A minibinder for a guanylate cyclase-related protein from Sphingomonadales

A site that mixes oily side chains with charged ones poses a double problem: a binder must cover the nonpolar surface while leaving each charge either a partner or access to water. The target here, a guanylate cyclase-related protein from Sphingomonadales, presented such a site to a 70-residue, three-helix minibinder. All structures and binding effects described were predicted by computation, and none was measured in a laboratory.

Target sequence: MKGIIYSELVGFLDEKGGPSFTEEVLAGADLPHGGAFSRVSRYPWEQAVQVVASASRISGADAGDLCEEFGRFLFDRFTVLYTDIVERYPTAEGMLAHVEDHIHEEVRVLYPDAEPPHVASRKEGDGFVVEYSSHRPFAHIAYGLVQGCMKHFDDPRSINWLDRDPSGQTAFFRIQ

Starting binder: NLPDFSDPEERREVLRRLRERLQEIYDREGENAVEWYFFLLEFNDADFWGDLFEEMEDVYDEFMEEIRAQ

The binder's second helix supplied most of the interface, laying Trp36, Phe39, Phe43, Phe48 and Trp49 against largely nonpolar target residues. The first helix covered target Leu110 and Tyr111, and the third faced target Lys2 and Arg42. Each mutant was made by one or more swaps in the parent sequence, meaning the best binder so far.

Leu41→Tyr, in the second helix, weakened predicted binding. The leucine had touched target His102, whereas the tyrosine lay against target Glu106 and hydrogen-bonded to it. Binder Glu42 also lost its packing against target Arg136, so the new bond may not have repaid the disturbance.

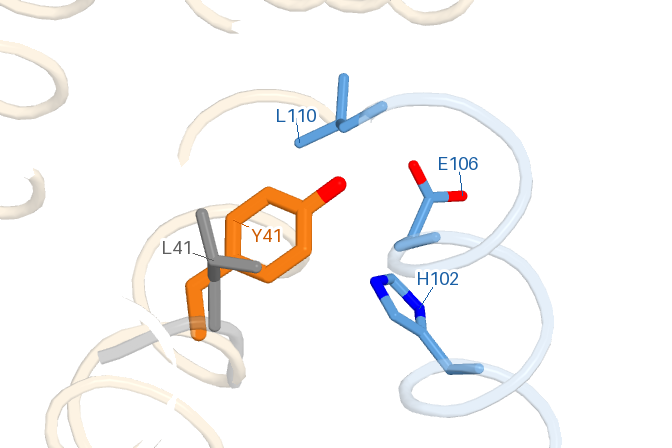
Leu41→Tyr is shown with the old side chain in gray, the new one in orange, and target His102, Glu106 and Leu110 in blue. Dashes in these pictures mark polar contacts in a single prediction; the discussion ignores those that don't recur across predictions.

Ala33→Asn left predicted affinity about the same and was not kept. Early in the second helix, the alanine had only grazed target Ile85. Asparagine made fuller contact and hydrogen-bonded to target Arg88, a gain perhaps offset by the cost of drawing an amide out of water.

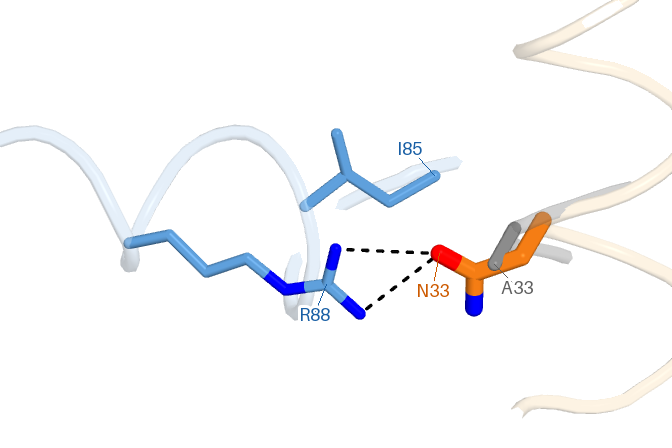
Ala33→Asn is shown beside target Ile85 and Arg88.

Together, Glu35→Pro and Phe43→Trp had an essentially neutral predicted effect, and the parent sequence stood. Proline stayed against target Tyr82 but lost the glutamate's hydrogen bond to it. Tryptophan added target Ile141 to the phenylalanine's contacts with Tyr132, Ala142 and Leu145. A loss and a gain may have cancelled.

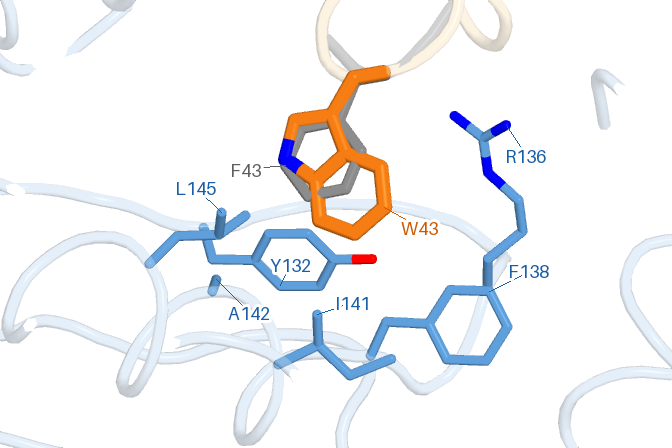
Phe43→Trp is shown among target Tyr132, Ile141, Ala142 and Leu145.

With Ala33→Ile, predicted affinity decreased. Isoleucine reached target Ile85 and Arg88, but binder Asn32 lost contact with target Tyr82. Since asparagine had been tolerated here, the branched, nonpolar shape was a likelier cause than size alone.

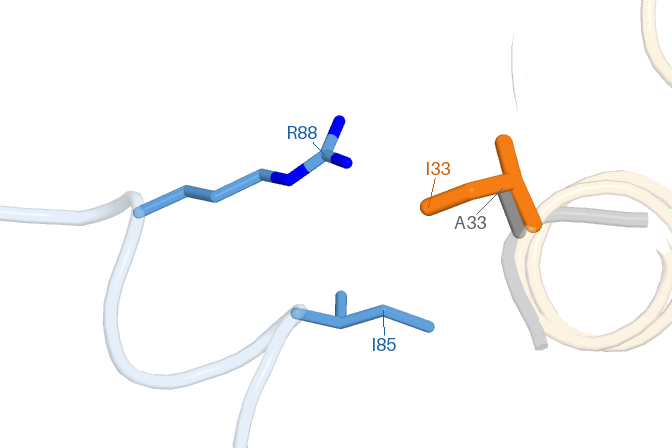
Ala33→Ile is shown beside target Ile85 and Arg88.

The mutant combining Phe43→Trp with Glu57→Met showed stronger predicted binding and became the parent sequence. The indole kept the phenylalanine's contacts and added target Phe138 and Ile141, plausibly filling a nonpolar pocket more completely. In the third helix, methionine gave up a salt bridge to target Arg42 but lay along both that residue and Lys2. Binder Leu41 also reached target Leu110, and new hydrogen bonds joined binder Glu42 and Glu54 to target Lys2 and Arg42, respectively. Neither swap could be credited alone.

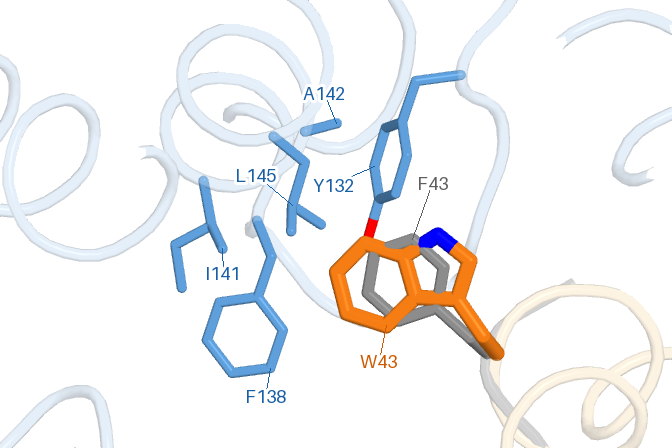
Phe43→Trp is shown with target Tyr132, Phe138, Ile141, Ala142 and Leu145.

Tyr37→Trp made little difference to predicted affinity and was set aside. Both rings, projecting from the second helix, rested against target His102 and Glu106 and donated a hydrogen bond to the glutamate. Binder Leu40 lost contact with target His102, and binder Glu42 lost its bond to the backbone of target Lys2, at no evident cost.

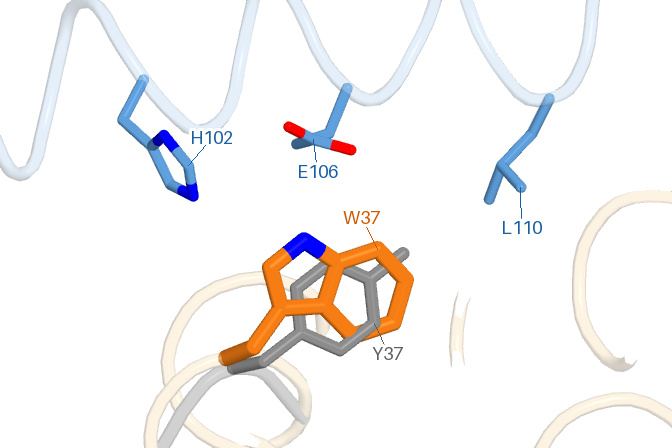
Tyr37→Trp is shown near target His102, Glu106 and Leu110.

When Tyr37→Trp was paired with Asp45→Ala, predicted affinity increased, and both swaps were carried forward. The tryptophan again reproduced the tyrosine's contacts, and alanine touched target Ile103 just as aspartate had. Because tryptophan alone had been neutral, the comparison pointed to Asp45→Ala, at least in this background. Removing a carboxylate from beside a hydrocarbon side chain probably spared the cost of dehydrating a charge.

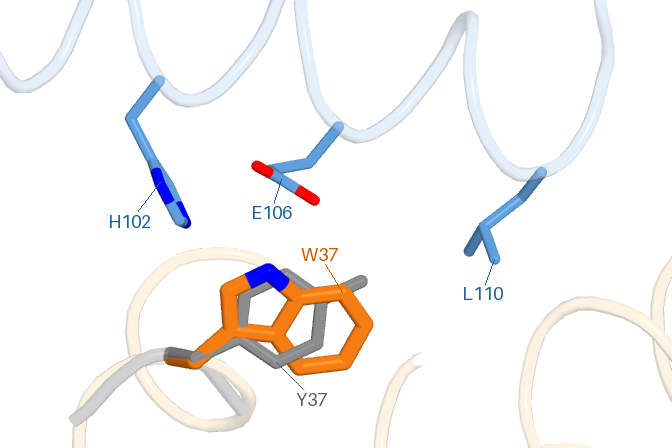
Tyr37→Trp in this double mutant is shown with target His102, Glu106 and Leu110.

Ala46→Lys with Phe48→Tyr had a strongly negative predicted effect. Late in the second helix, the alanine had brushed target His135 and Arg136, while lysine found no lasting partner. The phenylalanine had nestled among target Val107, Tyr111 and Ala114, of which tyrosine kept only Val107. Other contacts slipped, including that of binder Trp43 with target Ile141. A hydroxyl in a snug nonpolar space, a positive charge near the target's arginine, or both could have been responsible.

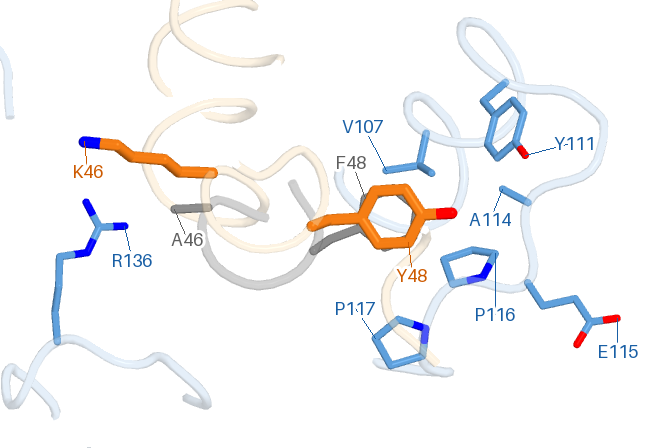
Phe48→Tyr and Ala46→Lys are shown with target Val107, Tyr111, Ala114 and Arg136.

For Arg21→Asn with Leu40→Tyr, predicted binding was weaker. In the first helix, asparagine still touched target Val109 but lost the arginine's salt bridge to target Glu106. Tyrosine hydrogen-bonded to the target backbone at Val99 and Ile103, yet binder Arg17 and Leu41 both lost interactions with target Leu110. The missing ion pair or crowding by the ring may have outweighed the new bonds.

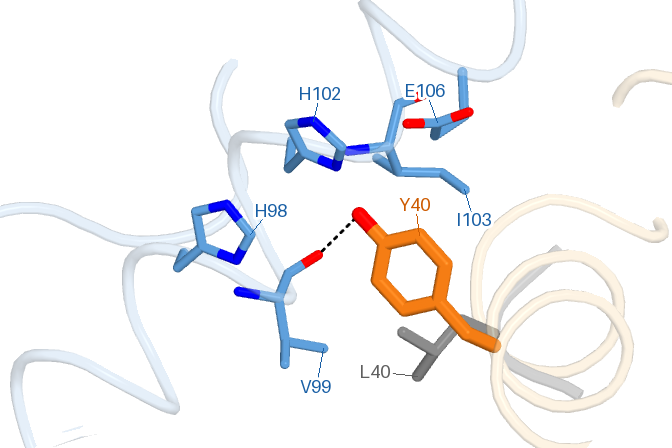
Leu40→Tyr is shown among target Val99, His102, Ile103 and Glu106.

Phe48→Ile with Tyr60→Arg sharply decreased predicted affinity. Isoleucine retained target Val107 and reached Pro117 but let go of Tyr111 and Ala114. In the third helix, a ring that had lain against target Lys2 became a positive charge beside it. Binder Phe39 and Leu41 lost contacts as well. Poorer fit and charge repulsion were both plausible, and their shares could not be separated.

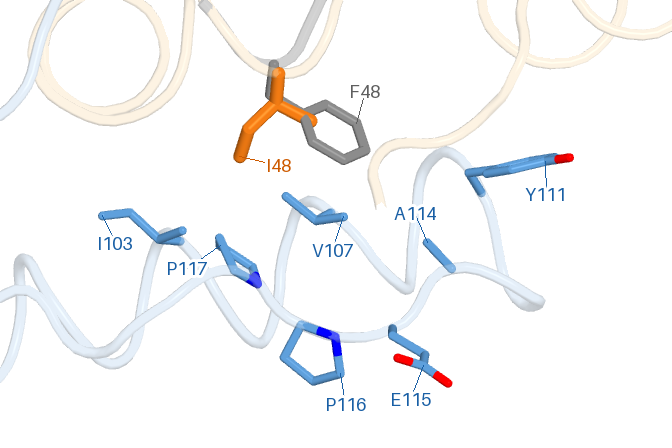
Phe48→Ile is shown with target Val107, Tyr111, Ala114 and Pro117.

Arg21→Lys and Glu29→Asp, both in the first helix, together had a negative predicted effect. Aspartate preserved the salt bridge to target Arg88, but lysine lost the one to target Glu106 and only skimmed Val109 and Leu110. This suggested that arginine's reach and shape mattered beyond its charge, although the shorter acid may also have contributed.

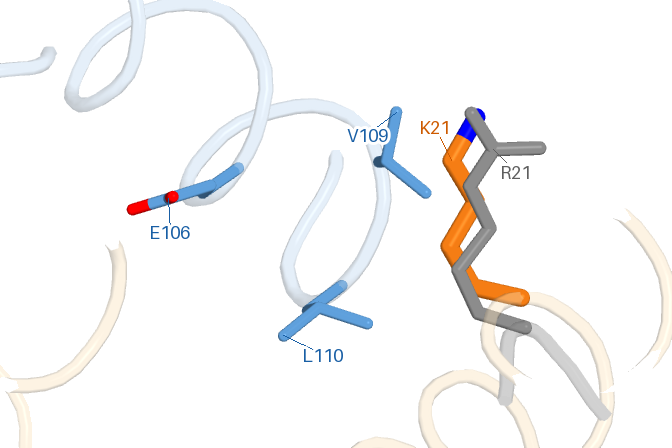
Arg21→Lys is shown near target Glu106, Val109 and Leu110.

After Met57→Ala, predicted binding was essentially unchanged, and methionine was retained. Alanine still touched target Arg42, though binder Glu54 and Asp58 lost their polar links to it. Apparently neither those links nor the long side chain was essential.

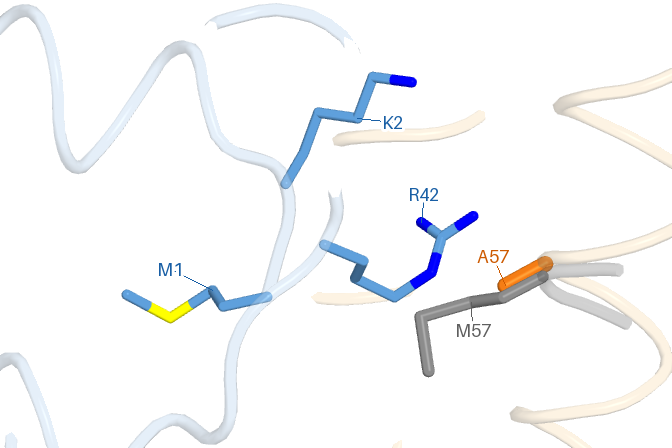
Met57→Ala is shown with target Met1, Lys2 and Arg42.

Leu41→Trp with Ala46→Tyr decreased predicted affinity. Tryptophan extended the leucine's contact with target Leu110 to Glu106 and Val107, and tyrosine settled against target His135 and Arg136, which alanine had scarcely reached. However, binder Glu10, Arg17 and Trp37 lost their hydrogen bonds to target Tyr111, Leu110 and Glu106, respectively. The added bulk seemed to gain surface by displacing established interactions.

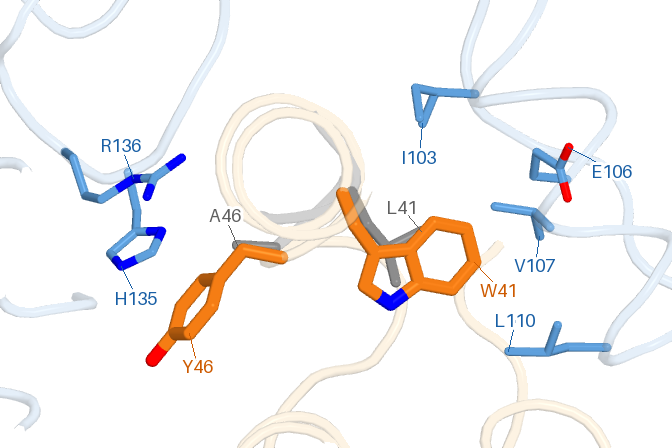
Leu41→Trp and Ala46→Tyr are shown with target Glu106, Val107, Leu110, His135 and Arg136.

Asn44→His had a positive predicted effect and entered the parent sequence. From the second helix, asparagine had touched only target Ile103. Histidine also reached target Glu100, and binder Leu40 gained contact with Ile103. The flat, polar ring probably suited a boundary between acidic and oily surface.

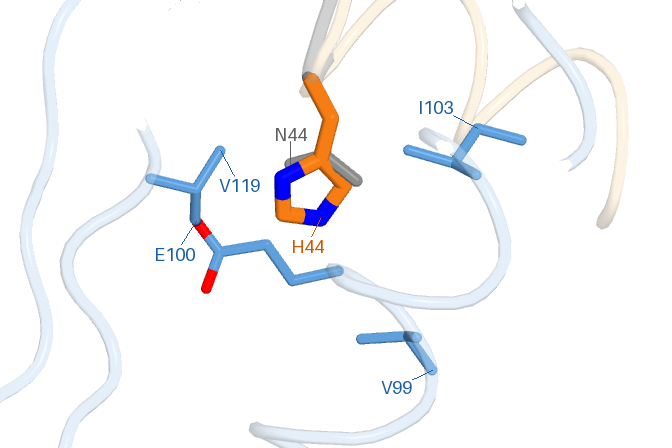
Asn44→His is shown beside target Val99, Glu100 and Ile103.

Ser6→Thr with Glu54→Asp left predicted affinity much as it was, and neither was adopted. Binder position 6, in a loop, made no persistent target contact with either side chain. In the third helix, the shorter acid kept a backbone hydrogen bond to target Arg42 but lost the salt bridge, which again appeared dispensable.

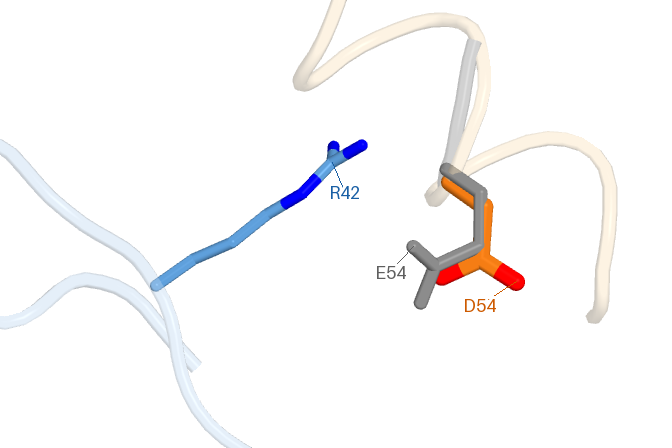
Glu54→Asp is shown beside target Arg42.

Ile67→Val was about neutral for predicted binding and was not retained. Near the end of the third helix, neither side chain engaged the target. Binder Arg17 lost its bond to the backbone of target Leu110, and binder Glu54 its salt bridge to target Arg42, without apparent consequence.

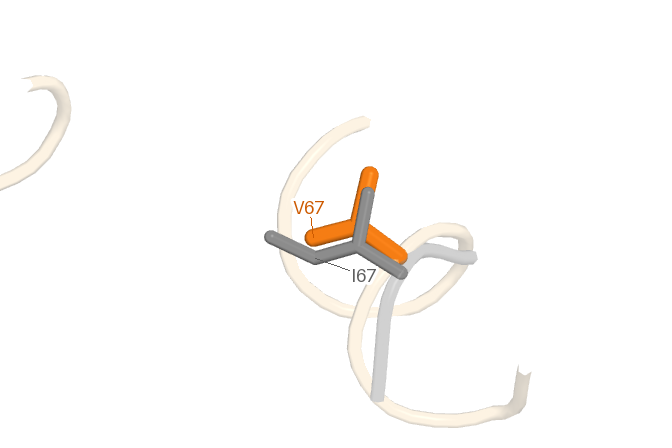
Ile67→Val is shown with no target residue close enough to be drawn.

The best design overall carried Tyr37→Trp, Phe43→Trp, Asn44→His, Asp45→Ala and Glu57→Met. Its predicted binding was far stronger than that of the starting binder, and its interface was modelled with confidence.

Final binder: NLPDFSDPEERREVLRRLRERLQEIYDREGENAVEWWFFLLEWHAADFWGDLFEEMMDVYDEFMEEIRAQ

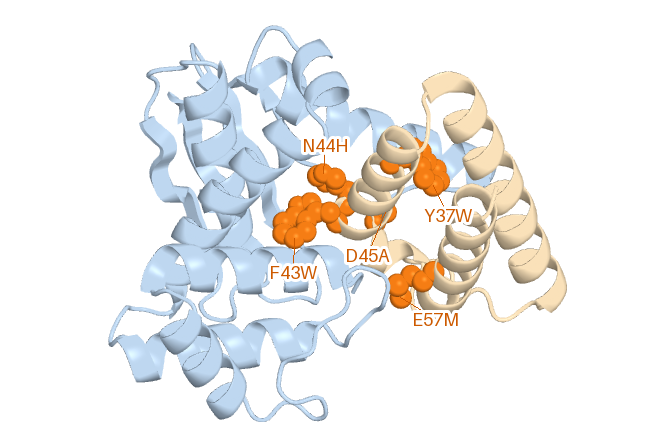
The final complex is shown with the target in pale blue, the binder in pale orange, and the side chains that differ from the start as orange spheres.

The predictions favored a second helix with a closely fitted aromatic face: tryptophan at binder position 43 among target Tyr132, Phe138 and Ile141, and phenylalanine at 48 against target Val107, Tyr111 and Ala114. They also favored arginine at binder position 21 opposite target Glu106, and tyrosine over arginine at 60 beside target Lys2, although all these preferences came from paired swaps. Binder Trp36, Phe39 and Trp49 completed the nonpolar face but were never varied. Around target Ile103, the binder fared best with histidine at 44 and a small, uncharged residue at 45, while tyrosine and tryptophan served about equally at 37. The predictions disfavored isoleucine at binder position 33 and the mutants with larger side chains at 40, 41 or 46, where any new contacts came at the expense of existing ones.